Mutations in an antibody Fv directed at a bacterial Mrr-like domain

The starting design is an antibody Fv that sits on a mostly helical face of its target, a bacterial restriction system protein with an Mrr-like N-terminal domain. All structures and outcomes here are computed predictions, untested by experiment.

Target sequence: MATKGDLVDWVVEALKAAGGAGTLLYVAKYIWEHHEKELRSTDLFYTWQYDMRWAATELRKRGTMVPAETDRRGKWTLK

Starting design: VH: QVQLVQSGAEVKKPGASVKVSCKAFGYTFLDYIMHWVRQAPGQGLEWVGWIITFGGETNYAQKFQGRVTMTRDTSISTAYMELSRLRSDDTAVYYCARTYDPPLGFDIWGQGTMVTVSS VL: DIQMTQSPSSVSASVGDRVTIACRASESISDDLNWYQQRPGKAPQLLIYAADNLHSGVPSRFSGSGSGTDFTLTINSLQPEDFATYYCQQESYFSTTFGGGTKLEIK

Predicted starting complex, target first:
């Protein structure tokens, strides 16, 4: 059963597929295209775009993504 | 300078609607989620909902489902909250506030818009 | 919805005192807890995000701690400008909620 914690992994998956960086829109489209079934199976269906941003903050805390203050506006970037 | 500027105070009768605007200055509007929070006189803060500005997705507190609509106009960096079928207990200051991503907090708030609902 | 309970609802203190305000969540919110200060007639201002991170420009006499369900805001060496109402807020869930507030008054 999918949780918002799975979005942490899926954001990384999306950014890797883009060569290490992508827009918010790219990441959202990627997650929908690759994980729609999981999203539809839980309350994540209604909240996942908000929770995707929560996951990005978690990744920045872990050092997996570039910190918010050094990110290019509109881009999420793996370290 | 980064700021959020809200529309002026409103006085309404029960059953009417109100639409409050919140214009963003000094930052990239589409990068932030916009929240709306209200505060009745002498009371605490109550979350109304959010809008994700780049896509327009919304989520509302259950209490306001069916009565609130949040929209935005990206061309003028402005968010809107419309509350319908007003009651006297909707009298409050309504704030807009931004967050980059949760749980980073609401770092910039508008000045507030007083909405008074009275017969 | 996650319920946020603040205590005390009010506190009287003197300049120079140490004040601690508690916030309890009805279920675990990890460290996704924010603190706000609201002066009379003003919008709230962010003090602390994600339990223990000071927002830019916030004096170091403010600190936050806790995780899971129990959180505290501590003000060391209270200053005259610190008399205000303080709110906690959870941002762990999409339907964010605020605590009821704690009014800090001068003795």
């Amino acid at each position: 059963m999918a949780t918002k914690g799975d979005l942490v992994d899926w954001v990384v998956e999306a950014l890797k597929a883009a060569g290490g960086a992508g827009t918010l829109l790219y990441v959202a489209k990627y997650i929908w295209e690759h994980h729609e079934k999981e999203l539809r199976s839980t309350d994540l269906f209604y909240t996942w775009q908000y929770d995707m941003r929560w996951a990005a903050t978690e990744l920045r805390k872990r050092g997996t993504m570039v910190p918010a203050e050094t990110d290019r506006r509109g881009k999420w970037t793996l370290k | 300078q980064v700021q959020l500027v809200q529309s002026g105070a409103e006085v309404k009768k029960p059953g009417a609607s109100v639409k409050v605007s919140c214009k963003a200055f000094g930052y990239t509007f589409l990068d932030y989620i916009m929240h709306w929070v209200r505060q009745a006189p002498g009371q605490g803060l109550e979350w109304v909902g959010w809008i994700i500005t780049f896509g327009g997705e919304t989520n509302y507190a259950q209490k306001f489902q069916g009565r609130v609509t949040m929209t935005r106009d990206t061309s003028i960096s402005t968010a809107y909250m419309e509350l319908s079928r007003l009651r006297s207990d909707d009298t409050a200051v309504y704030y807009c506030a931004r967050t980059y991503d949760p749980p980073l907090g609401f770092d910039i708030w508008g000045q507030g818009t007083m909405v008074t609902v009275s017969s | 919805d996650i319920q946020m309970t603040q205590s005390p609802s009010s506190v009287s203190a003197s300049v120079g005192d140490r004040v601690t305000i508690a916030c309890r969540a009805s279920e675990s919110i990890s460290d996704d807890l924010n603190w706000y200060q609201q002066r009379p007639g003003k919008a709230p201002q962010l003090l602390i995000y994600a339990a223990d991170n000071l927002h830019s420009g916030v004096p170091s006499r403010f600190s936050g701690s806790g995780s899971g369900t129990d959180f505290t805001l501590t003000i060391n060496s209270l200053q005259p400008e610190d008399f205000a109402t303080y709110y906690c807020q959870q941002e762990s869930y999409f339907s964010t909620t605020f605590g009821g507030g704690t009014k800090l008054e001068i003795k």

Numbering is sequential along each chain. Heavy-chain I33, W50, I52 and P102 and light-chain F94 gather around target Y50. Heavy-chain D101 forms salt bridges with target R53 and R60, while light-chain D31 and D32 pair with target K61. Each candidate is built on and compared with the baseline, the best design up to that point.

Candidate 1. Heavy-chain H35T+P102H replaces a histidine that grazes target Y50 and a proline that rests against target Y50, R53 and W54, its backbone hydrogen-bonded to target T57. With these mutations, the complex is predicted to form less readily, and both are dropped. No reliable pose emerges, so the cause is unclear, though losing proline may loosen the loop.

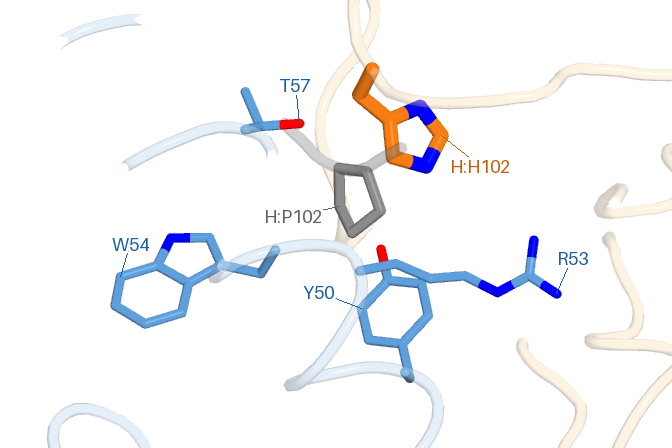
Heavy-chain P102H beside target Y50, R53, W54 and T57, with the old side chain gray, the new one orange and target residues blue. Throughout, dashed lines are the polar contacts of just the one model drawn; the discussion ignores those that don't recur across predictions.

Candidate 2. In heavy-chain I52L + light-chain D32W, the original isoleucine lies against target Q49 and Y50, and the aspartate bonds to target W54 and K61. Predicted affinity turns out lower, and the baseline stands. The binder cannot be placed with confidence. Trading a salt bridge for a bulky ring is a plausible cost, but neither mutation is isolated.

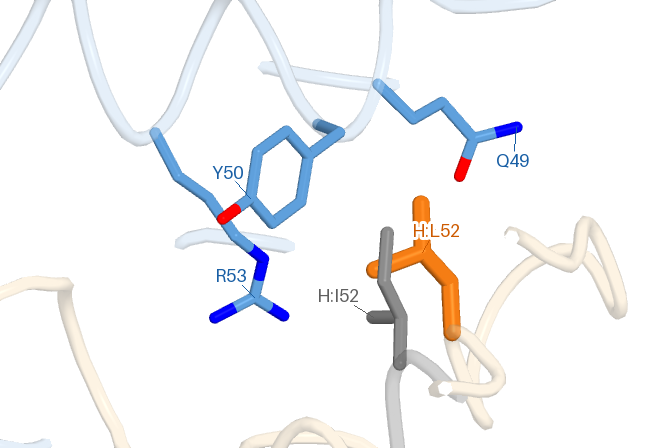
Heavy-chain I52L with target Q49, Y50 and R53.

Candidate 3. Heavy-chain D31E lengthens an aspartate that touches target R73, hydrogen-bonds to the backbone of target G74 and bonds through its own backbone to target R53. This binder should bind far more avidly than the baseline, and replaces it. The pose shifts: the glutamate keeps the link to target R53, hydrogen-bonds to target T23 and the L25 backbone, and joins heavy-chain L30 against target L25. The extra methylene probably lets the carboxylate reach the start of a helix, where exposed backbone amides welcome negative charge. That appears to outweigh losses such as the salt bridge between heavy-chain D101 and target R53.

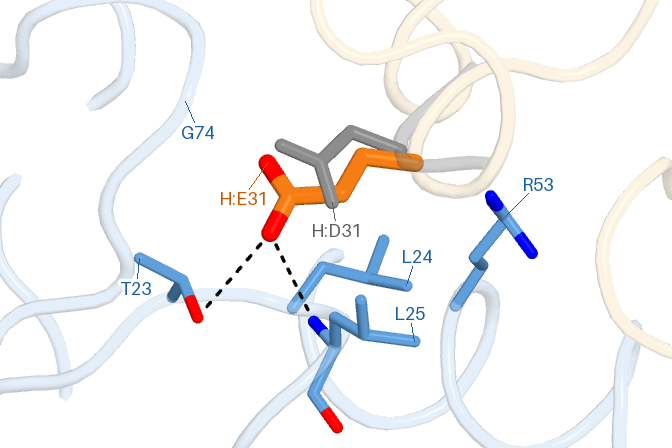
Heavy-chain D31E with target T23, L24, L25, R53 and G74, the old binder laid onto the new pose.

Candidate 4. Heavy-chain Y100W+D101E alters CDR-H3. In the shifted pose, the tyrosine lies against target L24, G74 and W76, hydrogen-bonding to the L24 and G74 backbones, while the aspartate contacts target R53, R60 and W76. In this binder, the pair boosts predicted binding and is carried forward. Tryptophan keeps the packing without those side-chain hydrogen bonds, and glutamate retains the salt bridge to target R60 while adding a hydrogen bond to target T57. The broader ring, the longer acid or both could be responsible.

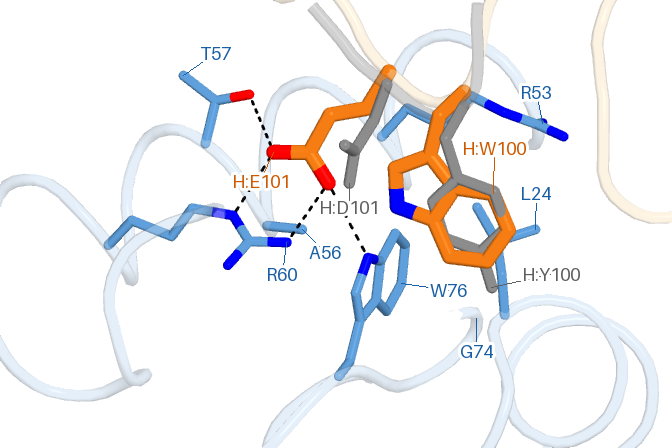
Heavy-chain Y100W+D101E with target L24, R53, T57, R60, G74 and W76.

Candidate 5. Heavy-chain G55S adds a side chain to a glycine that only brushes target Q49. The variant's computed affinity is lower than the baseline's, so glycine stays. Serine remains marginal to the interface, and despite gains elsewhere, heavy-chain I52 loses its packing and heavy-chain F54 its backbone hydrogen bond with target Q49. Glycine may permit a loop shape that serine disfavors.

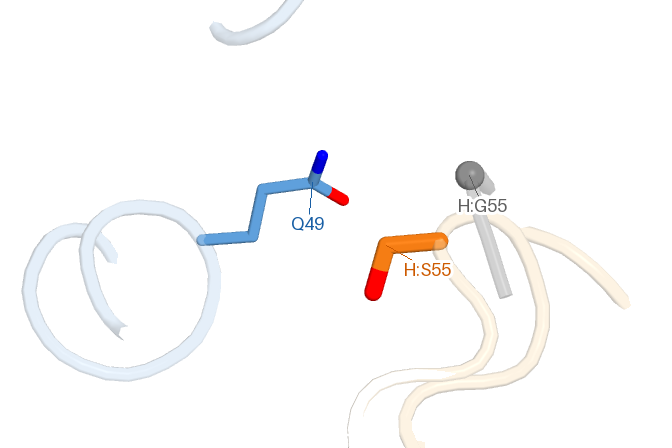
Heavy-chain G55S near target Q49.

Candidate 6. Heavy-chain F54V shrinks a residue that spans target L25, A28 and K29 and bonds through its backbone to target Q49. Against the target, this makes for a worse predicted binder, and it is set aside. Valine reaches only target L25, which suggests that covering this stretch of helix takes a large side chain.

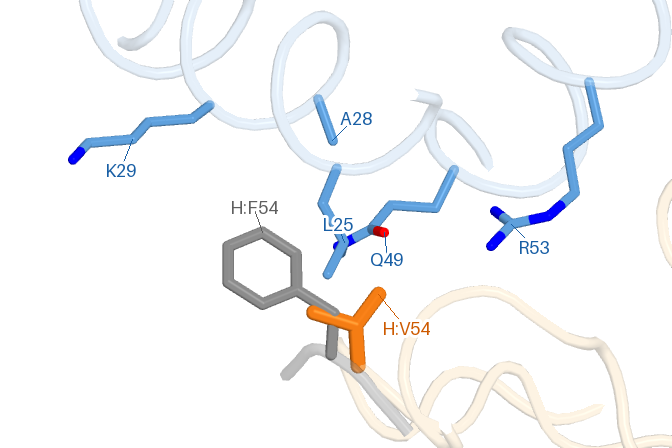
Heavy-chain F54V with target L25, A28, K29, Q49 and R53.

Candidate 7. Heavy-chain G55S+E57D changes the glycine near target Q49 and a glutamate that skims target F45, Y46 and T47. With both mutations, the complex is expected to form far less readily, and neither is kept. The new residues only graze target Q49, while heavy-chain F54 loses its contact with target A28 and its bond to target Q49. Since the serine alone costs less, the shorter acid seems to add harm in this pairing.

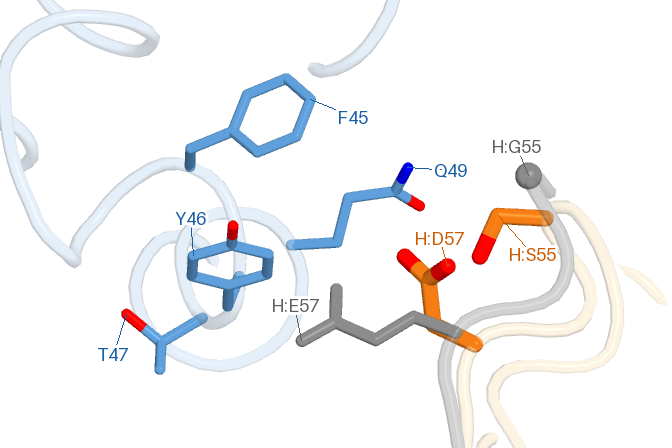
Heavy-chain G55S+E57D with target F45, Y46, T47 and Q49.

Candidate 8. Heavy-chain E31F+E57S replaces the glutamate bonded to target T23 and the L25 backbone, along with the peripheral glutamate near target Y46. Modelled affinity turns out far lower, leaving the baseline in place. There is no dependable pose to inspect. Phenylalanine cannot reproduce the carboxylate's hydrogen bonds, a likely penalty, although the serine may also contribute.

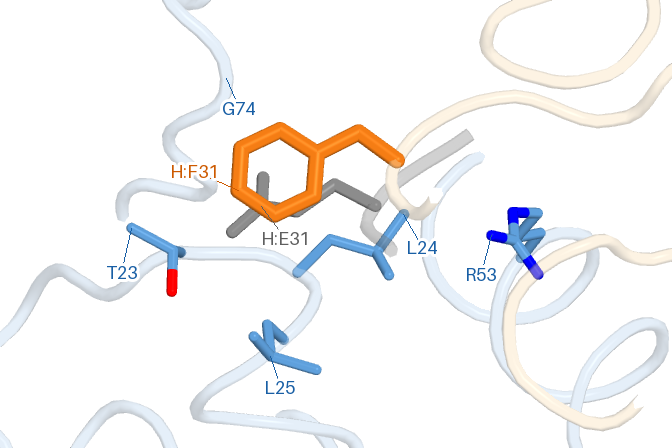
Heavy-chain E31F with target T23, L24, L25, R53 and G74.

Candidate 9. Light-chain L54Q puts a polar side chain at a CDR-L2 position that has no lasting contact with the target. This binder should bind about as avidly as the baseline, which is retained. Glutamine does not engage the target either, probably explaining the indifference.

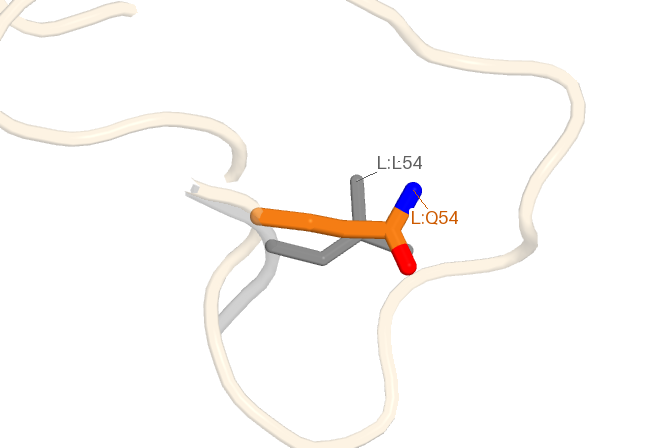
Light-chain L54Q, with no target residue close enough to draw.

Candidate 10. Heavy-chain W50Y + light-chain D32I replaces a tryptophan lying against target Y50 and an aspartate that touches target W54 and pairs with target K61. In this binder, the combination reduces predicted binding and is discarded. Both new residues preserve the packing, but target K61 loses its salt bridges to light-chain positions 31 and 32. Lost charge pairing is a reasonable explanation, though the smaller ring may matter too.

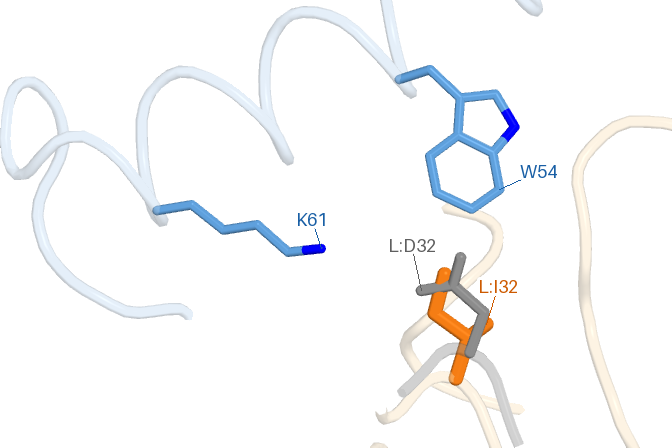
Light-chain D32I with target W54 and K61.

Candidate 11. Heavy-chain T99L replaces a CDR-H3 threonine that makes no persistent target contact. The mutation makes for a better predicted binder and joins the baseline. Leucine itself only brushes target Y50, but heavy-chain H35 now presses against that tyrosine and hydrogen-bonds to it, and heavy-chain W100 reaches target K75. The benefit is probably indirect, with the larger nonpolar side chain settling its neighbors into place.

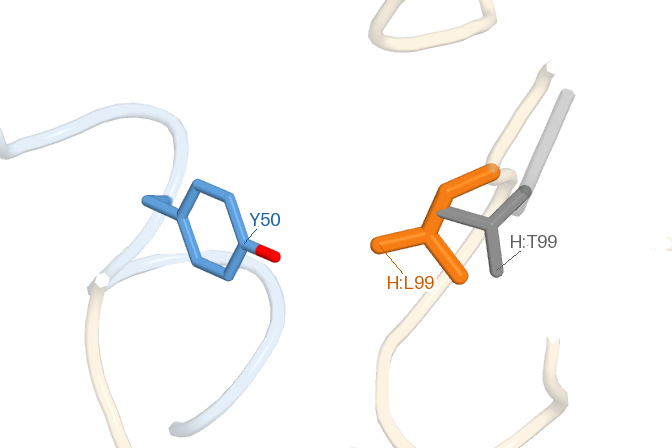
Heavy-chain T99L near target Y50.

Candidate 12. Heavy-chain I52D + light-chain S92P changes an isoleucine resting on target Q49 and a serine at the fringe of target W54. With these mutations, the complex is predicted to form far less readily, so both are rejected. The pose is uncertain. Burying a charge or constraining the light-chain loop with proline could each be costly.

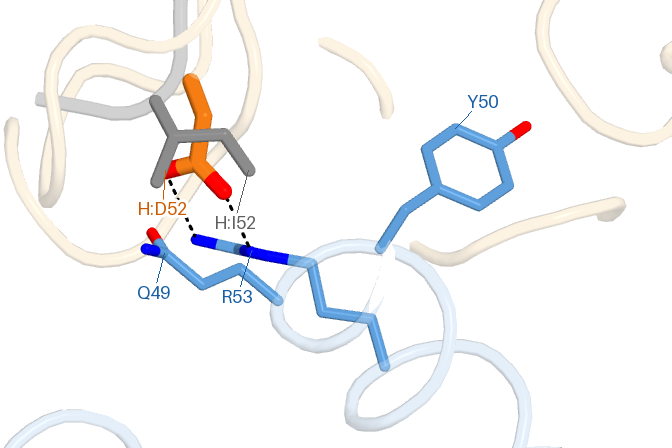
Heavy-chain I52D with target Q49, Y50 and R53.

Candidate 13. Heavy-chain E31I replaces the glutamate that now lies against target L24 and L25 and hydrogen-bonds to their backbones. Computed affinity turns out far lower, and glutamate stays. Isoleucine still touches target L25 and keeps the backbone bond to target R53, but the bonds to the helix disappear, and heavy-chain W100 loses contact with target K75 and W76. Nonpolar contact apparently cannot substitute for the carboxylate here.

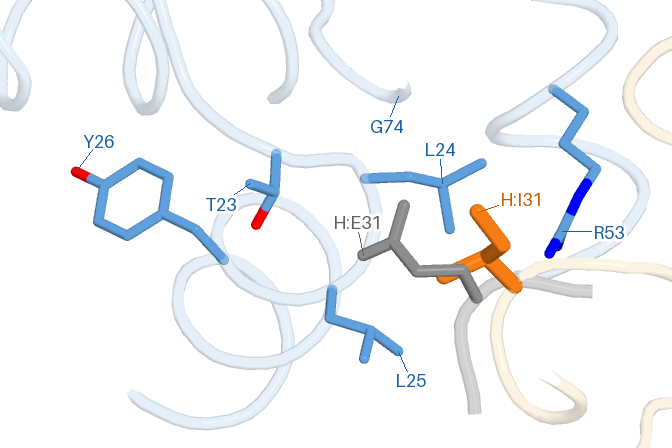
Heavy-chain E31I with target T23, L24, L25, Y26, R53 and G74.

Candidate 14. Heavy-chain Y32E puts an acid in place of a tyrosine in glancing contact with target R53. This binder should bind less avidly than the baseline and is not adopted. The glutamate forms no salt bridge with that arginine. Although heavy-chain D107 gains one with target R73, heavy-chain E31 lets go of target L24, and heavy-chain H35 loses its hydrogen bond to target Y50. The original ring may therefore brace CDR-H1.

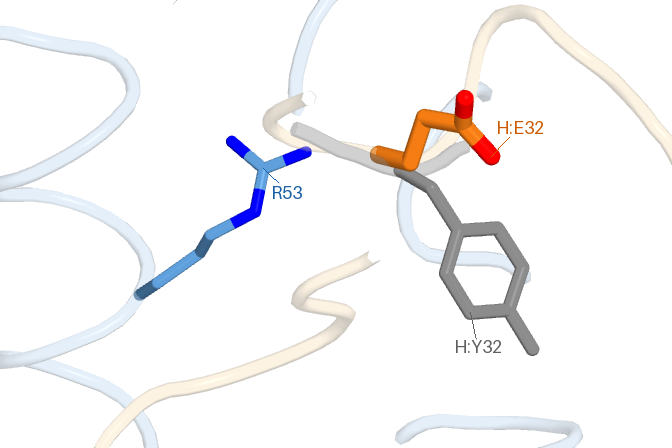
Heavy-chain Y32E near target R53.

Candidate 15. Heavy-chain L99F + light-chain Y93P alters the leucine near target Y50 and a tyrosine that leans on target K4 and bonds through its backbone to target W54. The pair makes for a far worse binder in prediction, and the baseline holds. Both new residues meet target Y50, and proline also touches target W54, but the tyrosine's interactions vanish and heavy-chain E31 parts from target L24. Crowding around target Y50 or proline's restricted backbone may be to blame.

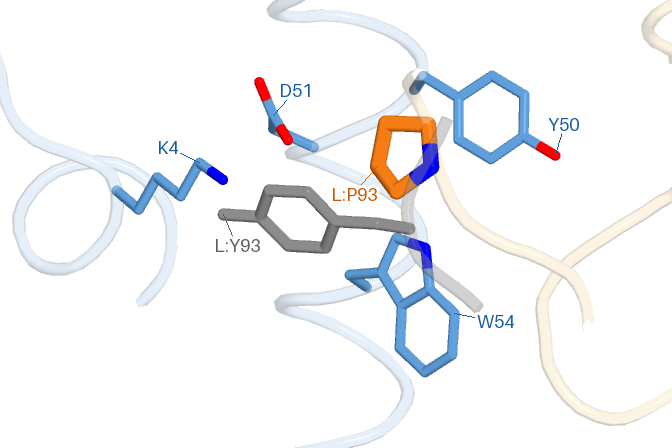
Light-chain Y93P with target K4, Y50, D51 and W54.

Candidate 16. Light-chain S92V replaces the serine that lightly touches target W54. In this binder, the mutation leaves predicted binding essentially unaltered and is not carried forward. Valine is equally peripheral, and although heavy-chain L99 settles against target Y50, that contact seems to add little.

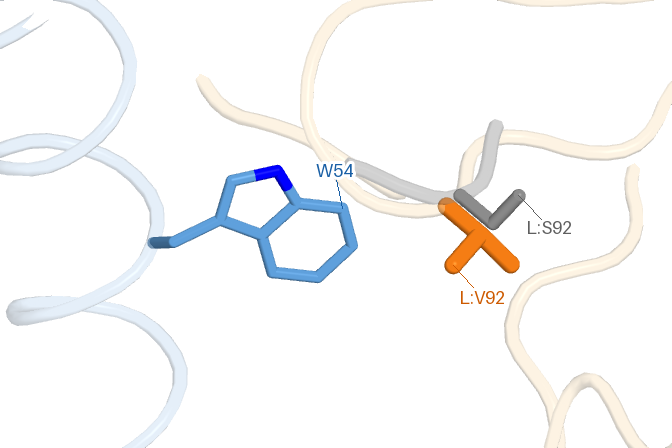
Light-chain S92V near target W54.

Candidate 17. Heavy-chain L30M exchanges a leucine that rests against target L25. The variant's expected affinity is similar to the baseline's, so leucine remains. Methionine makes the same contact, suggesting that either nonpolar side chain serves.

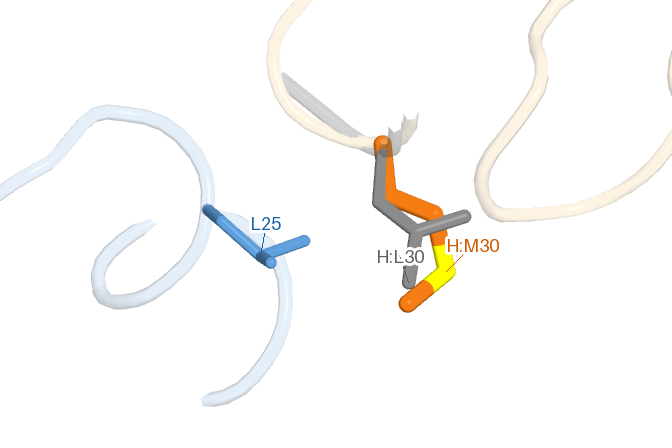
Heavy-chain L30M beside target L25.

The best design overall is candidate 11, which carries heavy-chain D31E+T99L+Y100W+D101E. It is predicted to bind far better than the starting design, and its interface is modelled with confidence.

Final design: VH: QVQLVQSGAEVKKPGASVKVSCKAFGYTFLEYIMHWVRQAPGQGLEWVGWIITFGGETNYAQKFQGRVTMTRDTSISTAYMELSRLRSDDTAVYYCARLWEPPLGFDIWGQGTMVTVSS VL: DIQMTQSPSSVSASVGDRVTIACRASESISDDLNWYQQRPGKAPQLLIYAADNLHSGVPSRFSGSGSGTDFTLTINSLQPEDFATYYCQQESYFSTTFGGGTKLEIK

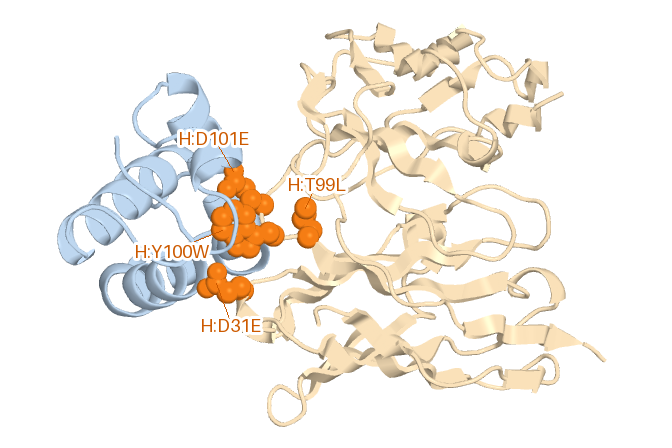
The whole final complex, with the target pale blue, the binder pale orange and side chains that differ from the start as orange spheres.

The predictions most clearly favor glutamate at heavy-chain position 31, where it reaches the backbone of target L24 and L25; both the shorter aspartate and the nonpolar isoleucine fare far worse. They favor a large ring at heavy-chain position 54, across target L25, A28 and K29. Heavy-chain W100 and E101 are supported as a pair, with the ring against target L24 and W76 and the acid facing target T57 and R60. Around target Y50, the preferred arrangement keeps heavy-chain I33, H35, W50 and P102 and light-chain F94, backed by leucine at heavy-chain position 99. It also retains the light-chain acids near target K61.

The predictions argue against disturbing apparent loop supports such as heavy-chain Y32 and G55, however little they touch the target. Aspartate at heavy-chain position 52 or 57 and proline at light-chain position 92 or 93 also look best avoided, although that evidence comes only from paired mutations.